A binder for this site on the HMA domain-containing protein from Algoriphagus had to satisfy two kinds of chemistry at once. Aromatic and aliphatic side chains offered a surface to bury, while the acidic loop beside them called for polar partners. The binding outcomes below are predictions, drawn from computed structures of the complex, and nothing was measured.

Target sequence: MGCDSINSKISKIYPSENLESEVPFIIIPNAGCPGCISSAENLLIKYRGSNCINFYLTRVVSKKKLKIKLGYDVLEYENIVLDSLDILSEVNVSGFYPVIIYPDNSYFEISPDYPNAVNELEGYLEHNCHDIER

Starting minibinder, 85 residues: SSLLLGKIKLSRRGKRRLIRRIRREIERTWNREARKEKRRFKRETKGAGEKGVIKAVLESIRRLNRIRRELLRTKRRLIREVRNN

Predicted complex (target, then binder):
């Protein structure tokens, strides 16, 4: 009863179809452009727990080192997702640069070739998000 | 688990054990769903061009994020129920 009841409550999880594609994602690789990654990680620290932006951490080798770098509670935030099975290892997405993905599926690298990426994202959040407190 | 908790008063040690079990089952469920998504991703991208792969990646990330949000909400609710026992 107890174990099966817990599994039953968990297995009924389904995404809300009304909330699909409503906020940006940032994909952050474990290694690559150091300044670019630092910029994306600063965004993660600023917006962790927000309902207005999500983060996807990929190619992570060590959860322990990740928690030391980003906080021991980093994986407890609703808006931070770990790519634990390395789904992106077989594709060429966010291999060297972090990537910002907007609700319309447009995407932009955080890279020297697109220096306004972070400023444009923060402008988007200022205009479209009312949950951010501080 | 809330049916069980409503009928049985847990010691402090019993509460800690059940919370650890809840955390473990949430993690197991997340890993299972991530594995299902990886298999779906591989099927959907077999023979696809680069743009098709990128689109599939974005959809996979969105599906996984929705599942994780619900798992964390469920985890927090179940832990709260145990603590309020």
């Amino acid at each position: 009863m107890g174990c099966d009841s817990i599994n039953s409550k968990i297995s009924k999880i389904y995404p809300s179809e009304n909330l699909e594609s409503e906020v940006p994602f940032i994909i952050i690789p474990n290694a690559g452009c150091p300044g670019c990654i630092s910029s994306a990680e600063n965004l993660l620290i600023k917006y962790r727990g927000s309902n207005c932006i999500n983060f996807y951490l990929t190619r992570v080798v060590s959860k322990k080192k990740l928690k030391i770098k980003l906080g021991y509670d980093v994986l407890e935030y609703e808006n931070i997702v770990l790519d634990s099975l390395d789904i992106l290892s077989e594709v060429n997405v966010s291999g060297f640069y972090p990537v910002i993905i907007y609700p319309d599926n447009s995407y932009f690298e955080i890279s020297p070739d697109y220096p306004n990426a972070v400023n444009e994202l923060e402008g988007y959040l200022e205009h479209n998000c009312h949950d951010i407190e501080r | 688990s809330s049916l069980l908790l409503g009928k049985i008063k847990l010691s402090r040690r019993g509460k800690r054990r059940l919370i650890r079990r809840i955390r473990r089952e949430i993690e197991r469920t997340w890993n299972r769903e991530a594995r299902k998504e990886k298999r779906r991703f591989k099927r959907e991208t077999k023979g696809a061009g680069e743009k098709g792969v990128i689109k599939a990646v974005l959809e996979s990330i969105r599906r996984l994020n929705r599942i994780r949000r619900e798992l964390l909400r469920t985890k927090r609710r179940l832990i709260r129920e145990v603590r309020n026992n």

The binder met the target mainly through two helices. Each variant was made from the incumbent, the best design up to that point, and compared with it. Substitutions were always in the binder, and the residues they touched belonged to the target.

R69Y replaced a second-helix arginine that hydrogen-bonded to the target's Asn51 and Asn54 and formed a salt bridge with Glu78. The variant was dropped, with binding predicted to be worse. Its model gave no reliable placement, so the new contacts were unknown. A rigid aromatic ring may have fitted this polar spot less well than a flexible chain.

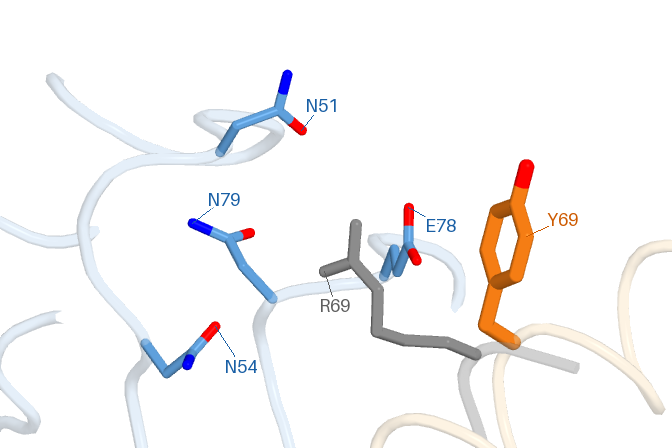
R69Y near the target's Asn51, Asn54, Glu78 and Asn79, with the old side chain gray, the new one orange and target residues blue. The close-ups each come from a single predicted structure, whose polar contacts are dashed; some don't hold up in repeat predictions, and the text doesn't count them.

S1F+L4I+R76E changed two residues in the binder's opening loop, where Ser1 grazed the target's Lys9 and Leu4 had no lasting partner. It also replaced Arg76, which bonded to the target's Glu76 backbone and paired with Glu78. One would have expected this variant to bind more weakly than the incumbent. Its position was uncertain, but placing an acid beside two glutamates was a plausible cause.

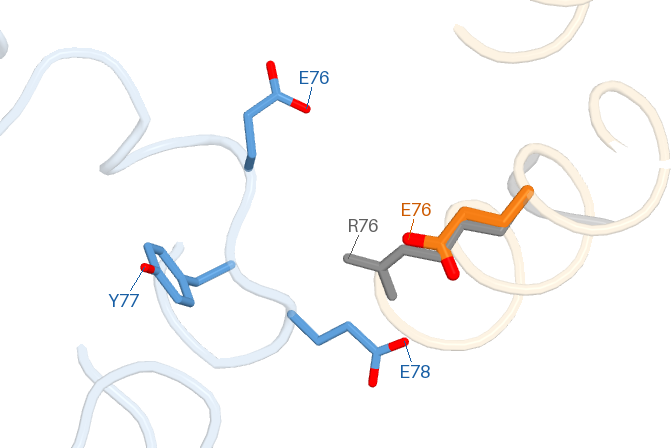
R76E beside the target's Glu76, Tyr77 and Glu78.

L72R replaced a second-helix leucine resting against the target's Glu78. The modelled complex seemed more loosely bound and had no dependable geometry. A nearby acid apparently did not guarantee a good site for arginine, perhaps because compact packing mattered more here.

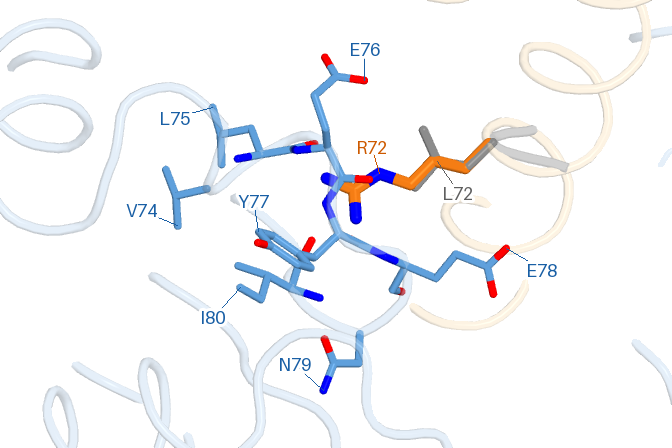
L72R, overlaid on the earlier design's pose, with the target's stretch from Val74 to Ile80.

L58Q+R68L altered two second-helix positions. Leu58 lay against the target's Ile101 and Asn105, while Arg68 hydrogen-bonded to the backbone of Leu75, Tyr77 and Ile80 and touched Val81. The pair was predicted to disfavor complex formation, and no clear arrangement emerged. Either could have been responsible, since one made a packing residue polar and the other removed a hydrogen-bond donor.

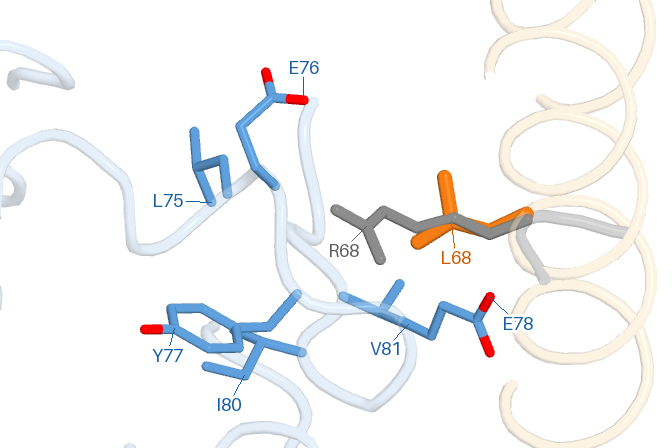
R68L, overlaid on the earlier design's pose, among the target's Leu75 to Glu78, Ile80 and Val81.

R68P changed the same backbone-binding arginine alone. It was dropped for weaker predicted binding, again without a trustworthy placement. Proline could not supply those hydrogen bonds and probably also distorted the helix.

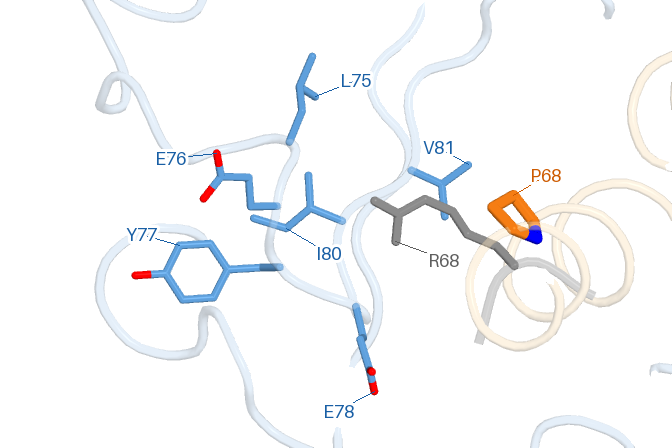
R68P near the target's Leu75 to Glu78, Ile80 and Val81.

E37D+K38Q+I61V involved both helices. In the first, Glu37 brushed the target's Ile87, and Lys38 bonded to the Leu85 backbone while leaning on Leu85 and Ile87. In the second, Ile61 sat against the target's Phe25, Ile27 and Tyr56. The variant was expected to bind more weakly, and its docking was unresolved. Every side chain became shorter, which may have left gaps.

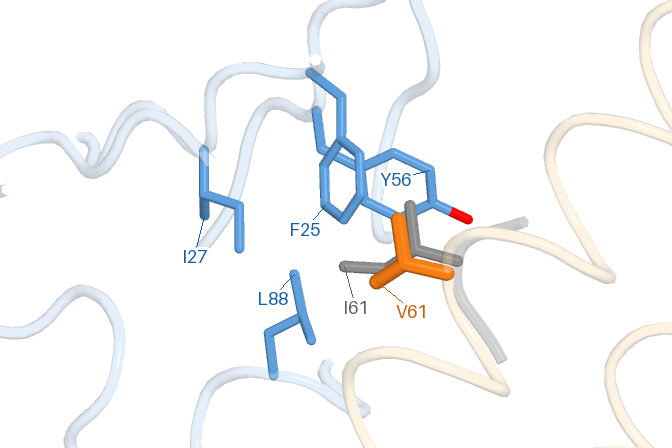
I61V with the target's Phe25, Ile27, Tyr56 and Leu88.

I22A trimmed a first-helix isoleucine that only skimmed the target's Ile6. The predicted complex seemed looser, with no settled orientation. So faint a contact did not explain the result, although the isoleucine may have supported the binder's own fold.

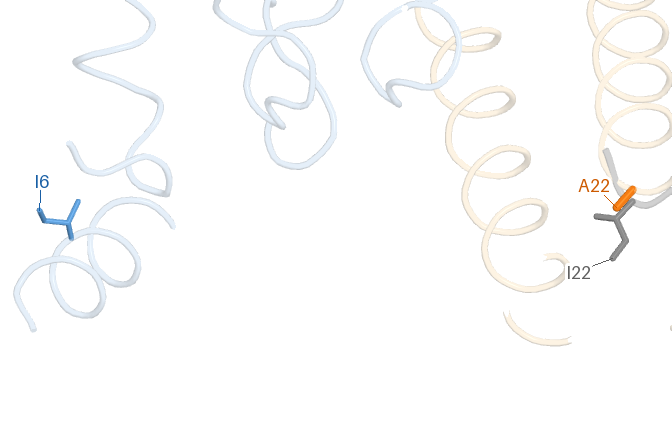
I22A near the target's Ile6.

R66N+I67Q replaced second-helix neighbors: Arg66, which rested on the target's Pro15, and Ile67, which had no persistent partner. The computed effect was to disfavor complex formation. With the placement in doubt, lost contact with Pro15 and a less stable helix were both possible reasons.

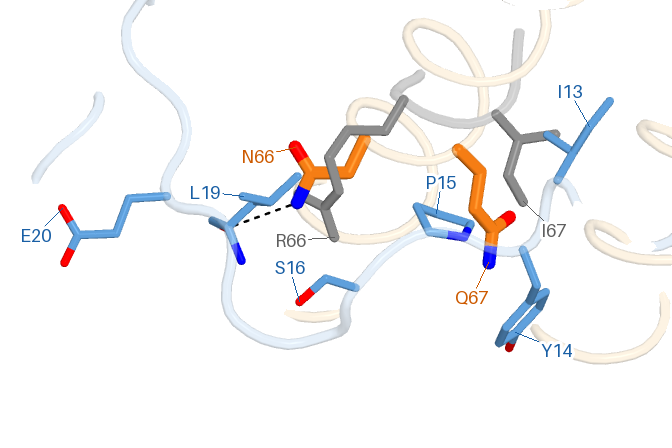
R66N+I67Q near the target's Ile13 to Ser16, Leu19 and Glu20.

K7G+N65Q+E70R changed Lys7, a loop residue with no regular partner, and two second-helix residues. Asn65 touched the target's Phe25 and Val81, and Glu70 grazed Ile13. The variant was a keeper, with far better predicted binding, and became the incumbent. Gln65 lay against the target's Asn54 and Val81 and bonded to the Glu78 backbone, while Gly7 and Arg70 made no consistent contact. Elsewhere, the binder's Glu27 paired with the target's Lys63, and its Leu58 reached Phe25. Glutamine's added reach offered a likely explanation, but no substitution was tested alone.

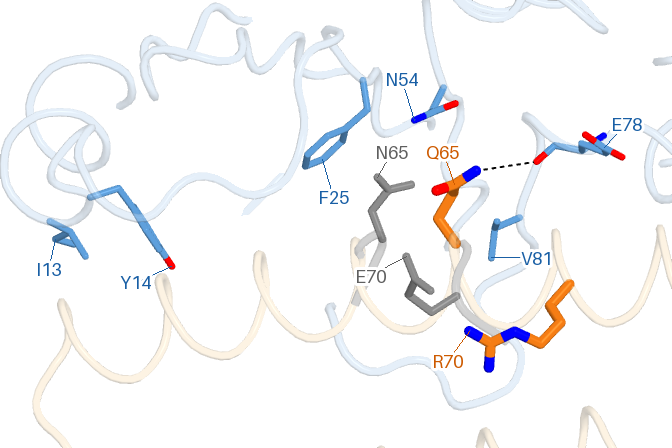
N65Q+E70R with the target's Ile13, Tyr14, Phe25, Asn54, Glu78 and Val81.

R68K+R77T replaced Arg68, which by then bonded to the target's backbone only at Leu75 and touched Val81, and Arg77, which held no stable contact. This variant was expected to bind more tightly and was carried forward. Lys68 bonded to the backbone of the target's Leu75, Tyr77 and Ile80 and packed against Ile80 and Val81. Thr77 stayed clear of the target. Lysine's compact charged tip probably suited the cluster of carbonyls, though R77T may have contributed.

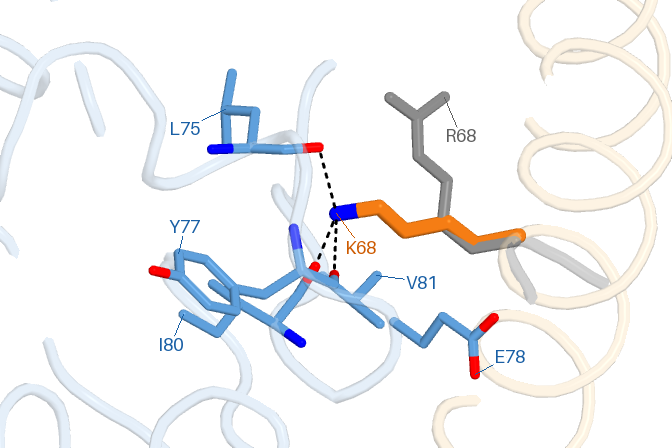
R68K, with the old binder overlaid on the new pose, among the target's Leu75, Tyr77, Glu78, Ile80 and Val81.

I61Q+K68V replaced that carbonyl-binding lysine and the isoleucine lying on the target's Phe25, Ile27 and Tyr56. The modelled complex seemed much more loosely bound. Gln61 kept only Phe25, and Val68 scarcely reached the loop. The variant seemingly reversed what each site needed, putting an amide on a greasy surface and a hydrocarbon beside carbonyls.

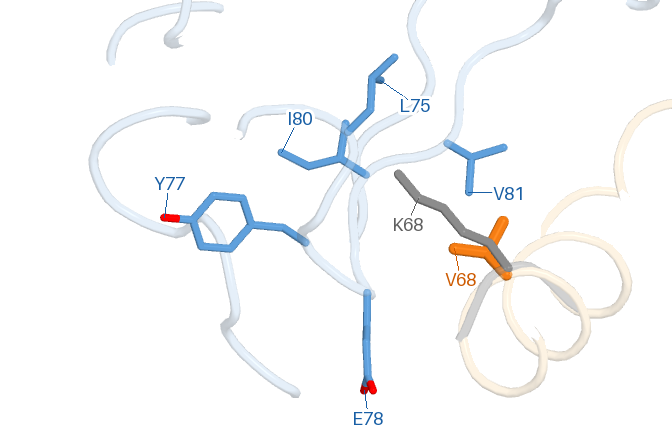
K68V near the target's Leu75, Tyr77, Glu78, Ile80 and Val81.

I61L changed only the isoleucine facing the target's Phe25, Ile27 and Tyr56. Relative to the incumbent, it was predicted to favor complex formation, and it was retained. Leu61 kept the same partners, so the contacts alone did not account for the gain. Leucine branches farther from the backbone, which may have improved both the fit and the helix.

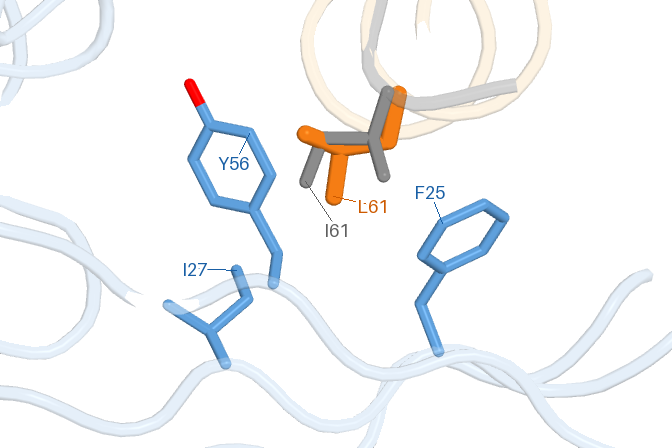
I61L against the target's Phe25, Ile27 and Tyr56.

R40K+Q65T+L72N changed Arg40, which had no fixed partner in the first helix, along with Gln65 and Leu72. Gln65 spanned the target's Phe25, Asn54 and Val81 and bonded to the Glu78 backbone, while Leu72 covered Glu76, Tyr77 and Glu78. The variant was dropped, its predicted binding far worse. Lys40 remained unengaged, Thr65 only grazed the former partners, and Asn72 traded packing for a bond to the target's Glu76 backbone. Lost coverage at either second-helix position could have explained the decline.

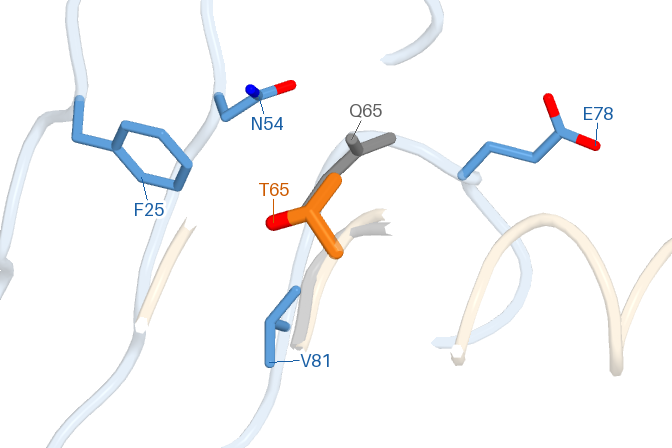
Q65T with the target's Phe25, Asn54, Glu78 and Val81.

R40Y+R62Y replaced the unengaged Arg40 and the second-helix Arg62, which bonded to the target's Ser21 backbone and paired with Glu22. One would have expected about equally tight binding, and the incumbent stayed. Tyr40 found no steady partner, but Tyr62 lay on the target's Glu22 and Phe25 and bonded to the Val23 backbone. These contacts may have offset the lost salt bridge.

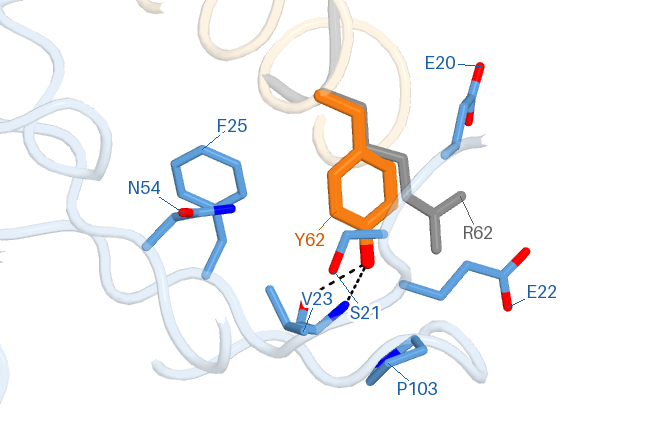
R62Y near the target's Glu20 to Val23, Phe25, Asn54 and Pro103.

L4I+Q65N+L72R changed Leu4, now resting on the target's Ile6, together with the glutamine spanning Phe25, Asn54 and Val81 and the leucine covering the acidic loop. The computed complex seemed far looser. Ile4 made only glancing contacts. Asn65 kept the target's Phe25 and the Glu78 backbone bond but lost Asn54 and Val81. Arg72 bonded to the Glu76 backbone and paired with Glu78, yet left Tyr77. The new polar contacts apparently did not repay the lost packing.

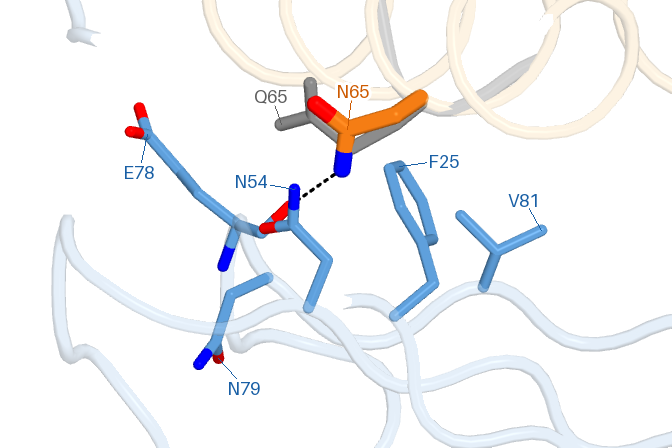
Q65N with the target's Phe25, Asn54, Glu78, Asn79 and Val81.

E25N+R69M replaced the first-helix Glu25, which touched the target's Asn7, and Arg69, which now simply leaned on Glu78. The pair was predicted to leave complex formation roughly unaffected and was not adopted. Asn25 hydrogen-bonded to the target's Asn7, and Met69 kept the Glu78 contact. In this pose, a flexible chain seemed sufficient at position 69, even without charge.

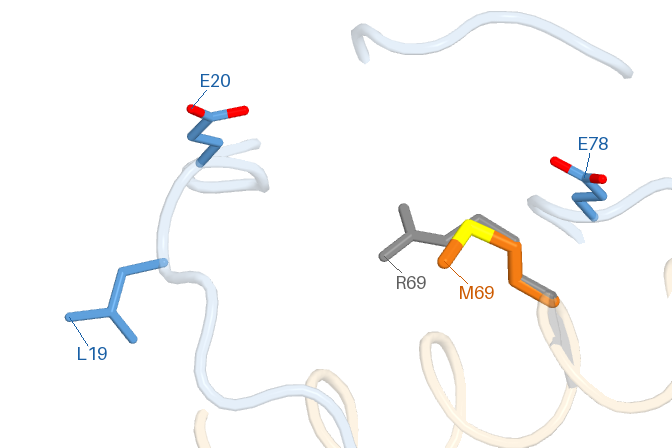
R69M near the target's Leu19, Glu20 and Glu78.

I54V+Q65R+L72Q shortened the second-helix Ile54, which lay on the target's Asn105 and Tyr107, and again replaced Gln65 between Phe25 and Glu78 and Leu72 on the acidic loop. It was dropped, with worse predicted binding. Val54 kept its partners. Arg65 held glutamine's contacts and added others, including a salt bridge to the target's Glu20. Gln72 bonded to the target's Glu76 but lost Tyr77 and Glu78. That lost packing, or the cost of burying arginine, may have outweighed the additions.

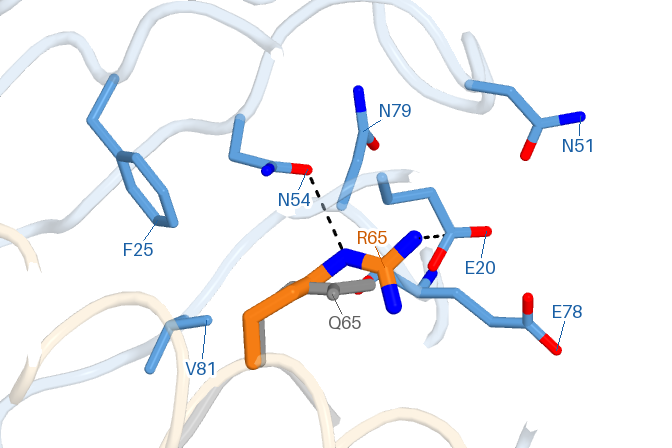
Q65R among the target's Glu20, Phe25, Asn51, Asn54, Glu78, Asn79 and Val81.

L58K+L72R+K75R changed three second-helix residues. Leu58 packed on the target's Phe25, Ile101 and Pro103, Leu72 covered Glu76 to Glu78, and Lys75 paired with Glu76. The variant was expected to bind much more weakly. Lys58 gained polar bonds to the target's Glu22, Pro103 and Asn105, Arg72 paired with Glu78 but lost Tyr77, and Arg75 preserved its salt bridge. Charges replacing leucines probably cost more in shed water than the new bonds returned.

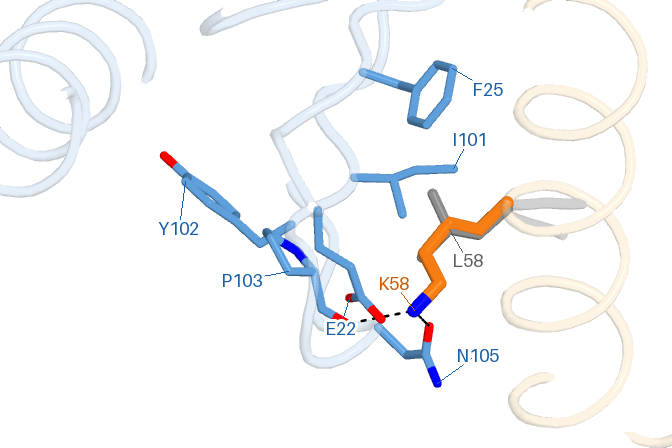
L58K with the target's Glu22, Phe25, Ile101 to Pro103 and Asn105.

The best design carried K7G+I61L+N65Q+R68K+E70R+R77T. It had a confidently modelled interface and was predicted to bind far better than the start.

Final sequence: SSLLLGGIKLSRRGKRRLIRRIRREIERTWNREARKEKRRFKRETKGAGEKGVIKAVLESLRRLQRIKRRLLRTKRTLIREVRNN

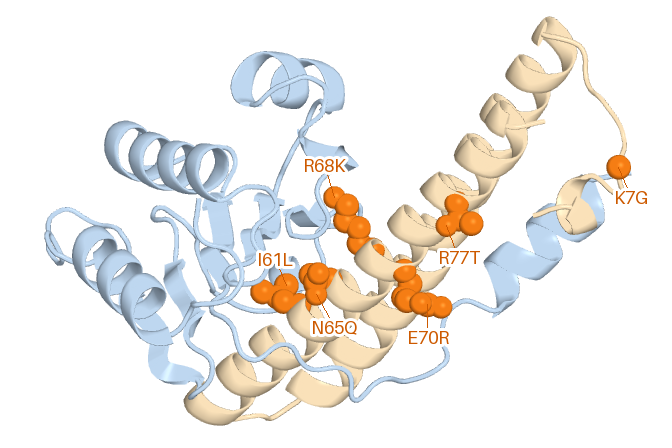
The final complex, with the target pale blue, the binder pale orange and side chains that differ from the start shown as orange spheres.

The predictions favored a second helix with leucine at 61 against the target's Phe25, Ile27 and Tyr56, and leucine at 58 against Phe25 and Ile101. They favored glutamine at 65, reaching the target's Asn54, Val81 and Glu78 backbone, and lysine at 68, donating to the carbonyls of Leu75, Tyr77 and Ile80. The acidic loop was best served by leucine at 72, with the binder's Arg73, Lys75 and Arg76 supplying charge nearby. The first helix added less thoroughly tested packing on the target's Ile6, Ile10, Leu85, Ile87 and Val91. Positions 62 and 69 appeared more tolerant.

Variants fared worse in the predictions when they put polar or charged groups at 58, 61 or 72, shortened 61 or 65, removed the donor at 68, or placed an acid at 76. Most of that evidence came from combined substitutions, with only I61L, L72R and R68P isolating these positions. Overall, the predictions favored preserving close packing over adding salt bridges at its expense.